Designing a minibinder against a TusA family sulfurtransferase

The site on this TusA family sulfurtransferase, from a Pseudomonadales bacterium, mixes greasy and charged chemistry. A loop carrying histidine, cysteine and proline adjoins helices where leucine, methionine and tyrosine lie among lysine, arginine and aspartate. A binder has to cover the nonpolar surface without burying polar groups unpartnered.

Target sequence: MLNTAELDRQVSIRVDASGEHCPMPLLKTKRALNQLASGQSVCVISTDSGSVRDIKAYAKQSGNELLAFFEENLNYIFYLKKA

The starting design was an 87-residue helical minibinder: SNPEADAKARRLLRKLLVLGDPDLSEETLEATINAVMGQIARQPTVLAARRKLVRAARSIIKNMNISEEEGRRLLQEAKRIAAMIGQ

Computed backbone of the complex, before any changes:
Amino acid sequence: MLNTAELDRQVSIRVDASGEHCPMPLLKTKRALNQLASGQSVCVISTDSGSVRDIKAYAKQSGNELLAFFEENLNYIFYLKKA
Amino acid sequence: SNPEADAKARRLLRKLLVLGDPDLSEETLEATINAVMGQIARQPTVLAARRKLVRAARSIIKNMNISEEEGRRLLQEAKRIAAMIGQ
């Protein structure tokens, strides 16, 4: 099981969507994943509570894997792996 | 809800997204529009739903390549459509 330090070392793209509202966190997540090859991962930071449902639903529907989700210091942090 | 308002909101959101990034795939356009409409539908009040639509439009205008002039016009359109919610 990967811990946070291992997850961070494997991240290919970091997306900072802090302060942005729907739909920007989701859109930026999709854009980042579209740039990746299969098996690469992205870390997304959002401060929009609605993005939690949006990004989790996207991972489930798209087949891209939600590796981890954390809530820390009013941030929502997602690690996603390109299928 | 108001089907006319929903249809207009979807068309506005598509217009905004295409203006901001003409290379977005149809899959991404539809998923993004559905996420916004889903958030609107889950708001606890009519006022919250109206504010959610306007906020989403403003967010797209701010963060994508939409001119200031077109952004102002499209934001006013978003406000008009939002006023239809709950009618």

All structures and binding changes described here were computed, and none was checked by measurement.

The T28N/A56L variant showed much poorer predicted binding than the starting design. On the binder, Thr28 in helix 2 had rested against target Lys30, and Ala56 in helix 3 had only grazed target Cys22 and Pro23. The variant had no reliable pose, so neither mutation could be singled out.

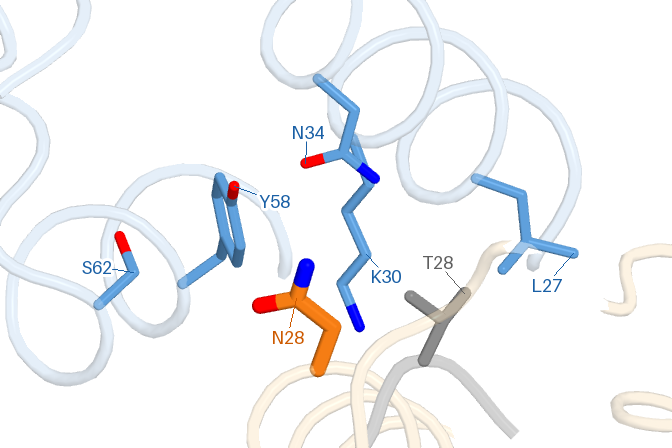
T28N near target Leu27, Lys30 and Tyr58, with the old side chain in gray, the new one in orange and target residues in blue. Each close-up shows one of several predicted models, with close polar atoms joined by dashes; the description keeps to bonds found in a majority of the models.

Applied alone to the starting design, A56V strongly disfavored binding in the prediction. The valine pressed against target Cys22, but binder Val36 lost that residue, and binder Met64 lost target Met24 and Leu27. There was probably too little room beside the target loop for a branched side chain.

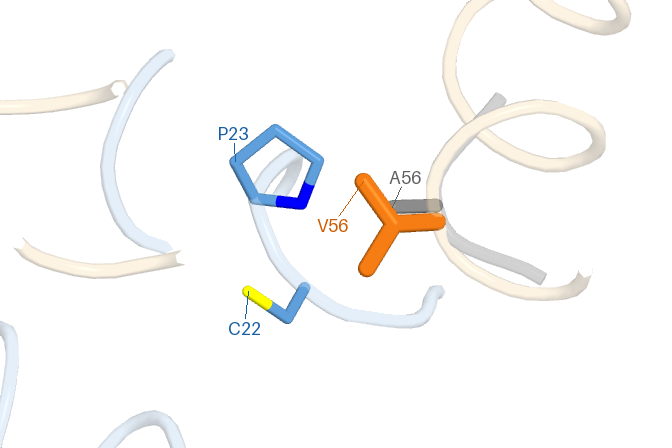
A56V beside target Cys22 and Pro23.

Once A35I/I60M/N63S was introduced, the binder was predicted to be much weaker. Binder Ile35 in helix 2 lay against target Leu26 and Asp54, which alanine had hardly reached. In helix 3, Met60 added target Met24 to its Pro23 contact, and Ser63 stayed on Met24. However, binder Gln39 stopped packing against target Gly50 and binder Met64 lost its partners, suggesting that the added bulk unsettled the fit.

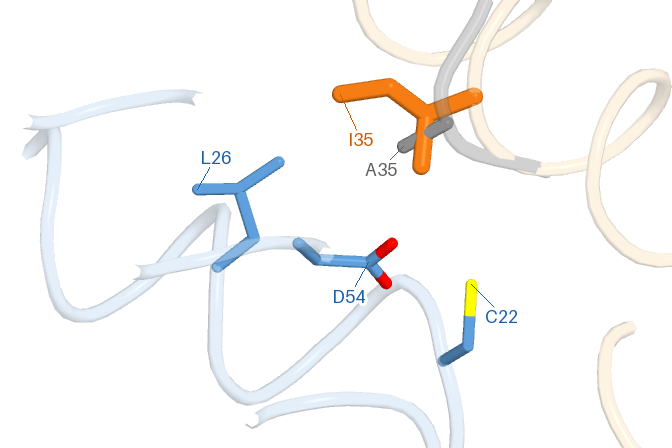
A35I with target Cys22, Leu26 and Asp54.

The binder was next changed by L24F/V36I, and a large impairment of binding was predicted. Binder Phe24, in a loop, reached target Lys30 as well as Leu27, while Ile36 in helix 2 kept target Pro23 but lost Cys22. The pose shifted: binder Asp21 traded its salt bridge from target Arg31 to Lys30, and binder Ser59 lost its hydrogen bond to the backbone of target His21.

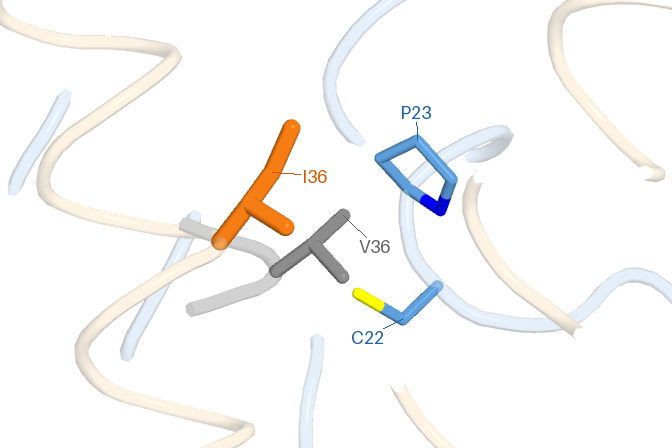
V36I beside target Cys22 and Pro23.

When V36F/M64F was introduced, computed binding declined sharply. Binder Phe36 kept target Cys22 but lost Pro23, and Phe64, in a loop, added target Arg31 to the methionine's contacts. New hydrogen bonds formed elsewhere, yet binder Ser59 left target His21 altogether. The rings may have kept the binder from settling around the target loop.

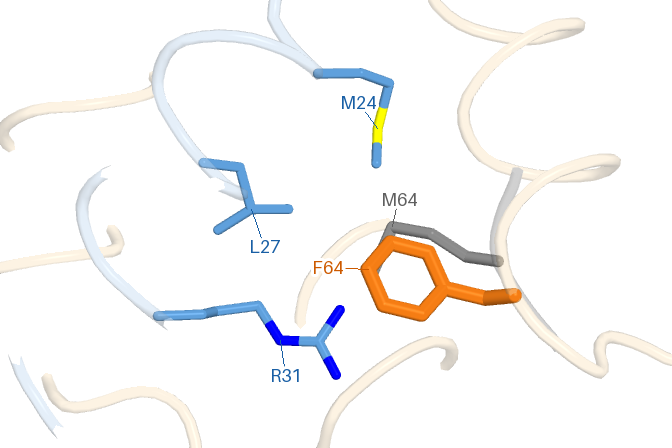
M64F with target Met24, Leu27 and Arg31.

Under D21N/R42S, the modelled interaction was disfavored. At binder loop position 21, the salt bridge to target Arg31 became a neutral hydrogen bond. Ser42 in helix 2 removed a positive charge near target Arg53, but also most of the packing against it, and binder Met64 lost its contacts. Any relief of repulsion apparently failed to cover these losses.

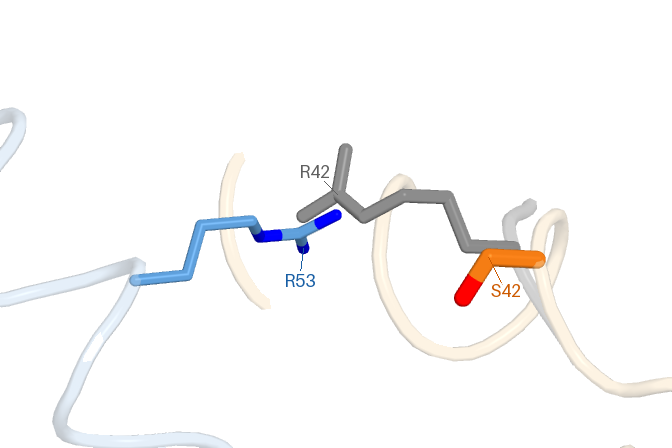
R42S beside target Arg53.

The A56L/N63W variant showed far poorer predicted binding. Both mutations enlarged helix 3 residues, one facing target Cys22 and Pro23 and the other target Met24. No dependable pose emerged. Crowding at position 56 would agree with the valine result, although the tryptophan may have contributed.

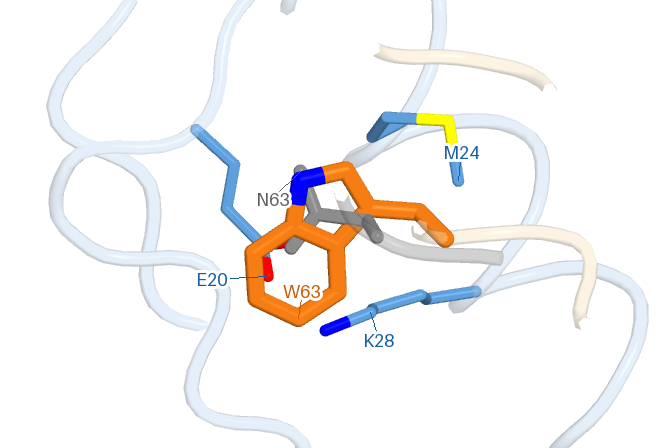
N63W near target Glu20, Met24 and Lys28.

Applied to the starting design, L24F/R55K/A56F was expected to disfavor binding heavily. Binder Leu24 had lain against target Leu27, and Arg55 in helix 3 against target His21. The pose was again too uncertain to supply new contacts, though this was another loss involving a bulky residue at position 56.

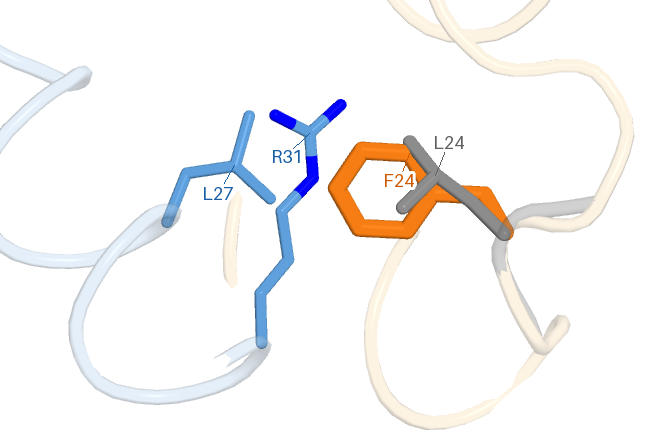
L24F near target Leu27 and Arg31, with the variant overlaid on the earlier design's pose.

With A35H in place, the binder became weaker in the prediction. The histidine packed against target Leu26 and Asp54 and hydrogen-bonded to the latter. Along the same binder helix, however, Thr28 lost target Lys30, Val36 lost target Cys22, and Gln39 lost its bond to the backbone of target Gly50. As with isoleucine, filling this space seemed to cost the neighbors their fit.

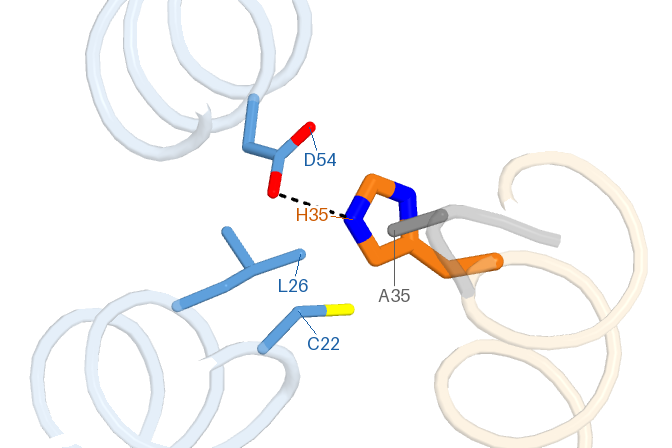
A35H with target Cys22, Leu26 and Asp54.

The starting design was then changed by T28D/A83P, and predicted binding was enhanced. Binder Asp28 kept the packing against target Lys30 and added a backbone hydrogen bond with it, while binder Thr32 also bonded to that lysine. Pro83 in helix 4, like the alanine before it, had no lasting target contact. An acid beside a lysine was the likelier explanation, although it was not tested alone. Both mutations were carried forward in the best design so far.

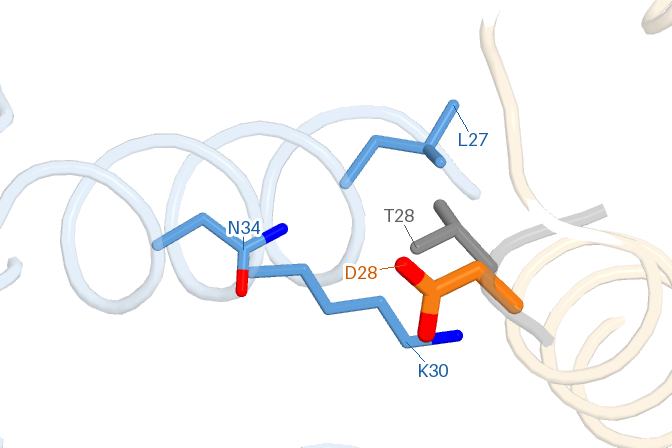
T28D near target Leu27, Lys30 and Asn34.

When Q39V was introduced into the best design so far, predicted binding fell steeply. Binder Gln39 in helix 2 had packed against target Cys22 and Gly50 and hydrogen-bonded to Asp54 and the Gly50 backbone. Valine kept only the Cys22 contact, presumably because it lacked both the reach and the amide.

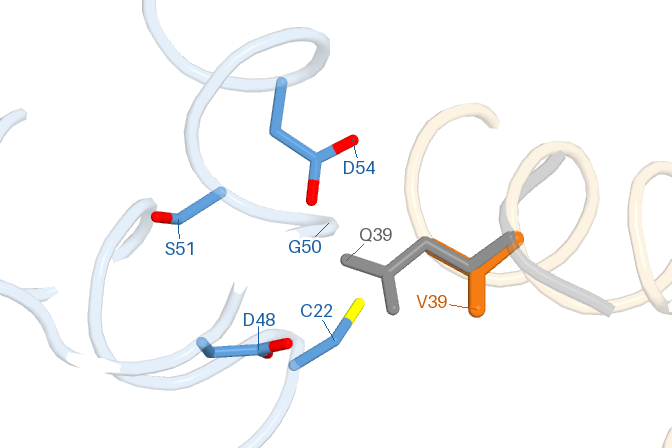
Q39V with target Cys22, Asp48, Gly50 and Asp54.

Under S59R, the computed interaction was strongly disfavored. The arginine in helix 3 still touched target His21, but its hydrogen bond went to the backbone of Cys22 instead of His21. Binder Arg55 lost target His21, Gln39 lost packing against target Gly50, and Met64 lost target Met24. The long side chain probably disturbed a close fit that serine allowed.

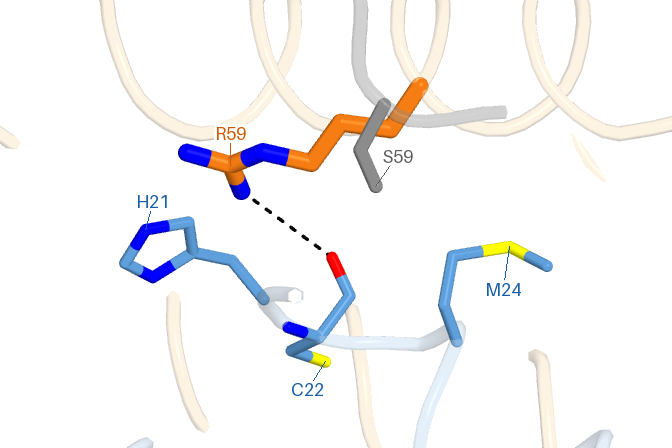
S59R with target His21, Cys22 and Met24.

The A31E variant showed better predicted binding. Binder Ala31 in helix 2 had scarcely reached target Lys30, whereas glutamate formed a salt bridge with it and packed against both it and Tyr58. Binder Thr32 gave up its hydrogen bond to the lysine, but added reach and complementary charge apparently outweighed that. This became the best design so far.

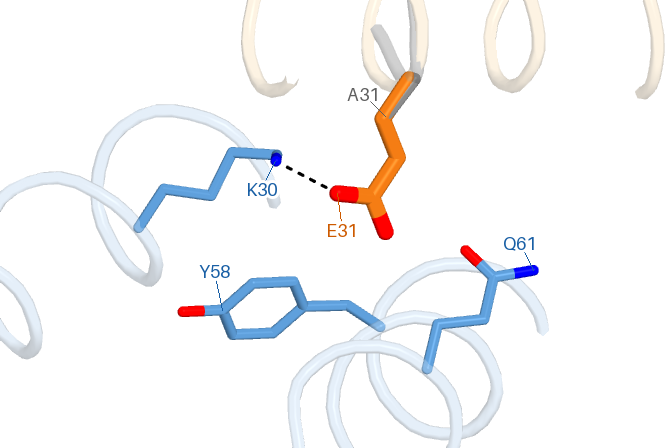
A31E with target Lys30, Tyr58 and Gln61.

Applied to that design, E31F/A56S/M84F favored binding in the model. Binder Phe31 surrendered the salt bridge but spread across target Leu26, Ala57, Tyr58 and Gln61, a largely nonpolar patch suited to a ring. Ser56, still small, hydrogen-bonded to the backbone of target Cys22. Position 84 in helix 4 had no stable target contact before or after. The gain could not be divided among the mutations, and all were kept in the new best design so far.

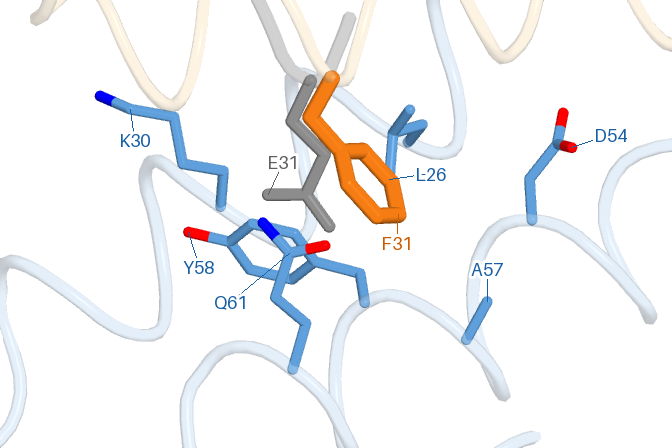
E31F with target Leu26, Lys30, Ala57, Tyr58 and Gln61.

Once L24Q/F31L/S59H was introduced, the binder was predicted to be far weaker. Binder Leu24 had by then come to rest against target Lys30, and glutamine hydrogen-bonded there instead. Leu31 kept target Tyr58 and Gln61 but lost Leu26 and Ala57, and His59 lost the bond to the target His21 backbone. Binder Thr32, Ala35 and Val36 also shed contacts, suggesting that helix 2 sat less well.

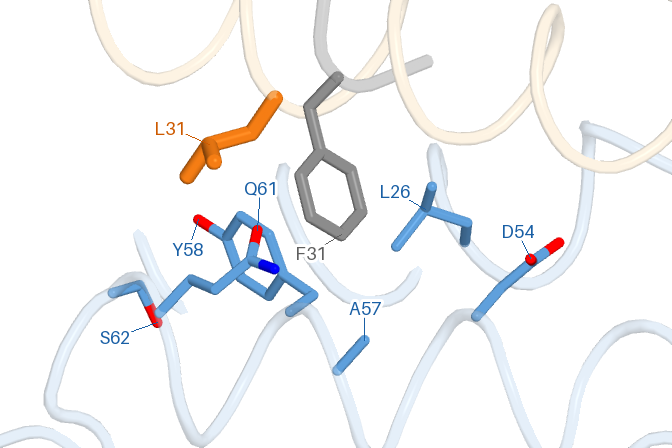
F31L with target Leu26, Ala57, Tyr58 and Gln61.

The best design so far was changed by F31K/R55Q, and predicted binding was severely impaired. Binder Lys31 only brushed target Lys30 and Gln61, and binder Ala35 lost target Asp54, while Gln55 stayed against target His21. Losing the ring and placing a positive charge near Lys30 was the more plausible cause, though not an isolated one.

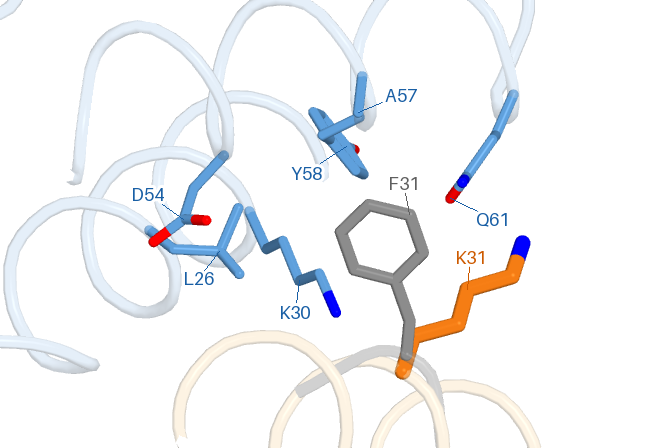
F31K with target Leu26, Lys30, Tyr58 and Gln61.

The best design overall carried T28D/A31F/A56S/A83P/M84F. It had a confidently modelled interface and much better predicted binding than the start.

Final sequence: SNPEADAKARRLLRKLLVLGDPDLSEEDLEFTINAVMGQIARQPTVLAARRKLVRSARSIIKNMNISEEEGRRLLQEAKRIAPFIGQ

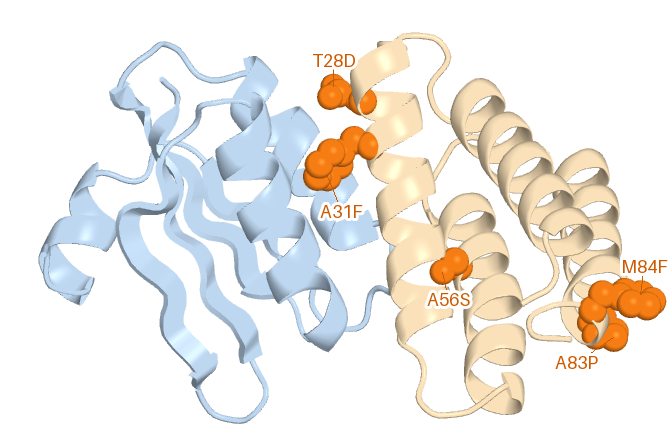
The final complex, with the target in pale blue, the binder in pale orange and side chains that differ from the start as orange spheres.

The predictions favored a binder that fitted closely around the target loop from His21 to Pro23. Binder Gln39 supplied a long, neutral amide, which in the final model bonded to target Asp48, Asp54 and the Gly50 backbone. Serines at binder positions 56 and 59 bonded to the loop's backbone, Val36 and Ile60 covered target Pro23, and Met64 lay on target Met24 and Leu27. On the target's helices, the predictions favored acids at binder positions 21 and 28, salt-bridged to Arg31 and Lys30. Binder position 31 rewarded reach toward target Tyr58, with glutamate helpful alone and phenylalanine present in the best combination.

The changes to avoid were bulk at binder positions 35, 56 and 59 and loss of the amide at 39. Larger residues at 36, and leucine or lysine at 31, were also suspect, though seen only alongside other mutations. A new local contact was often a poor bargain when established contacts were lost with it.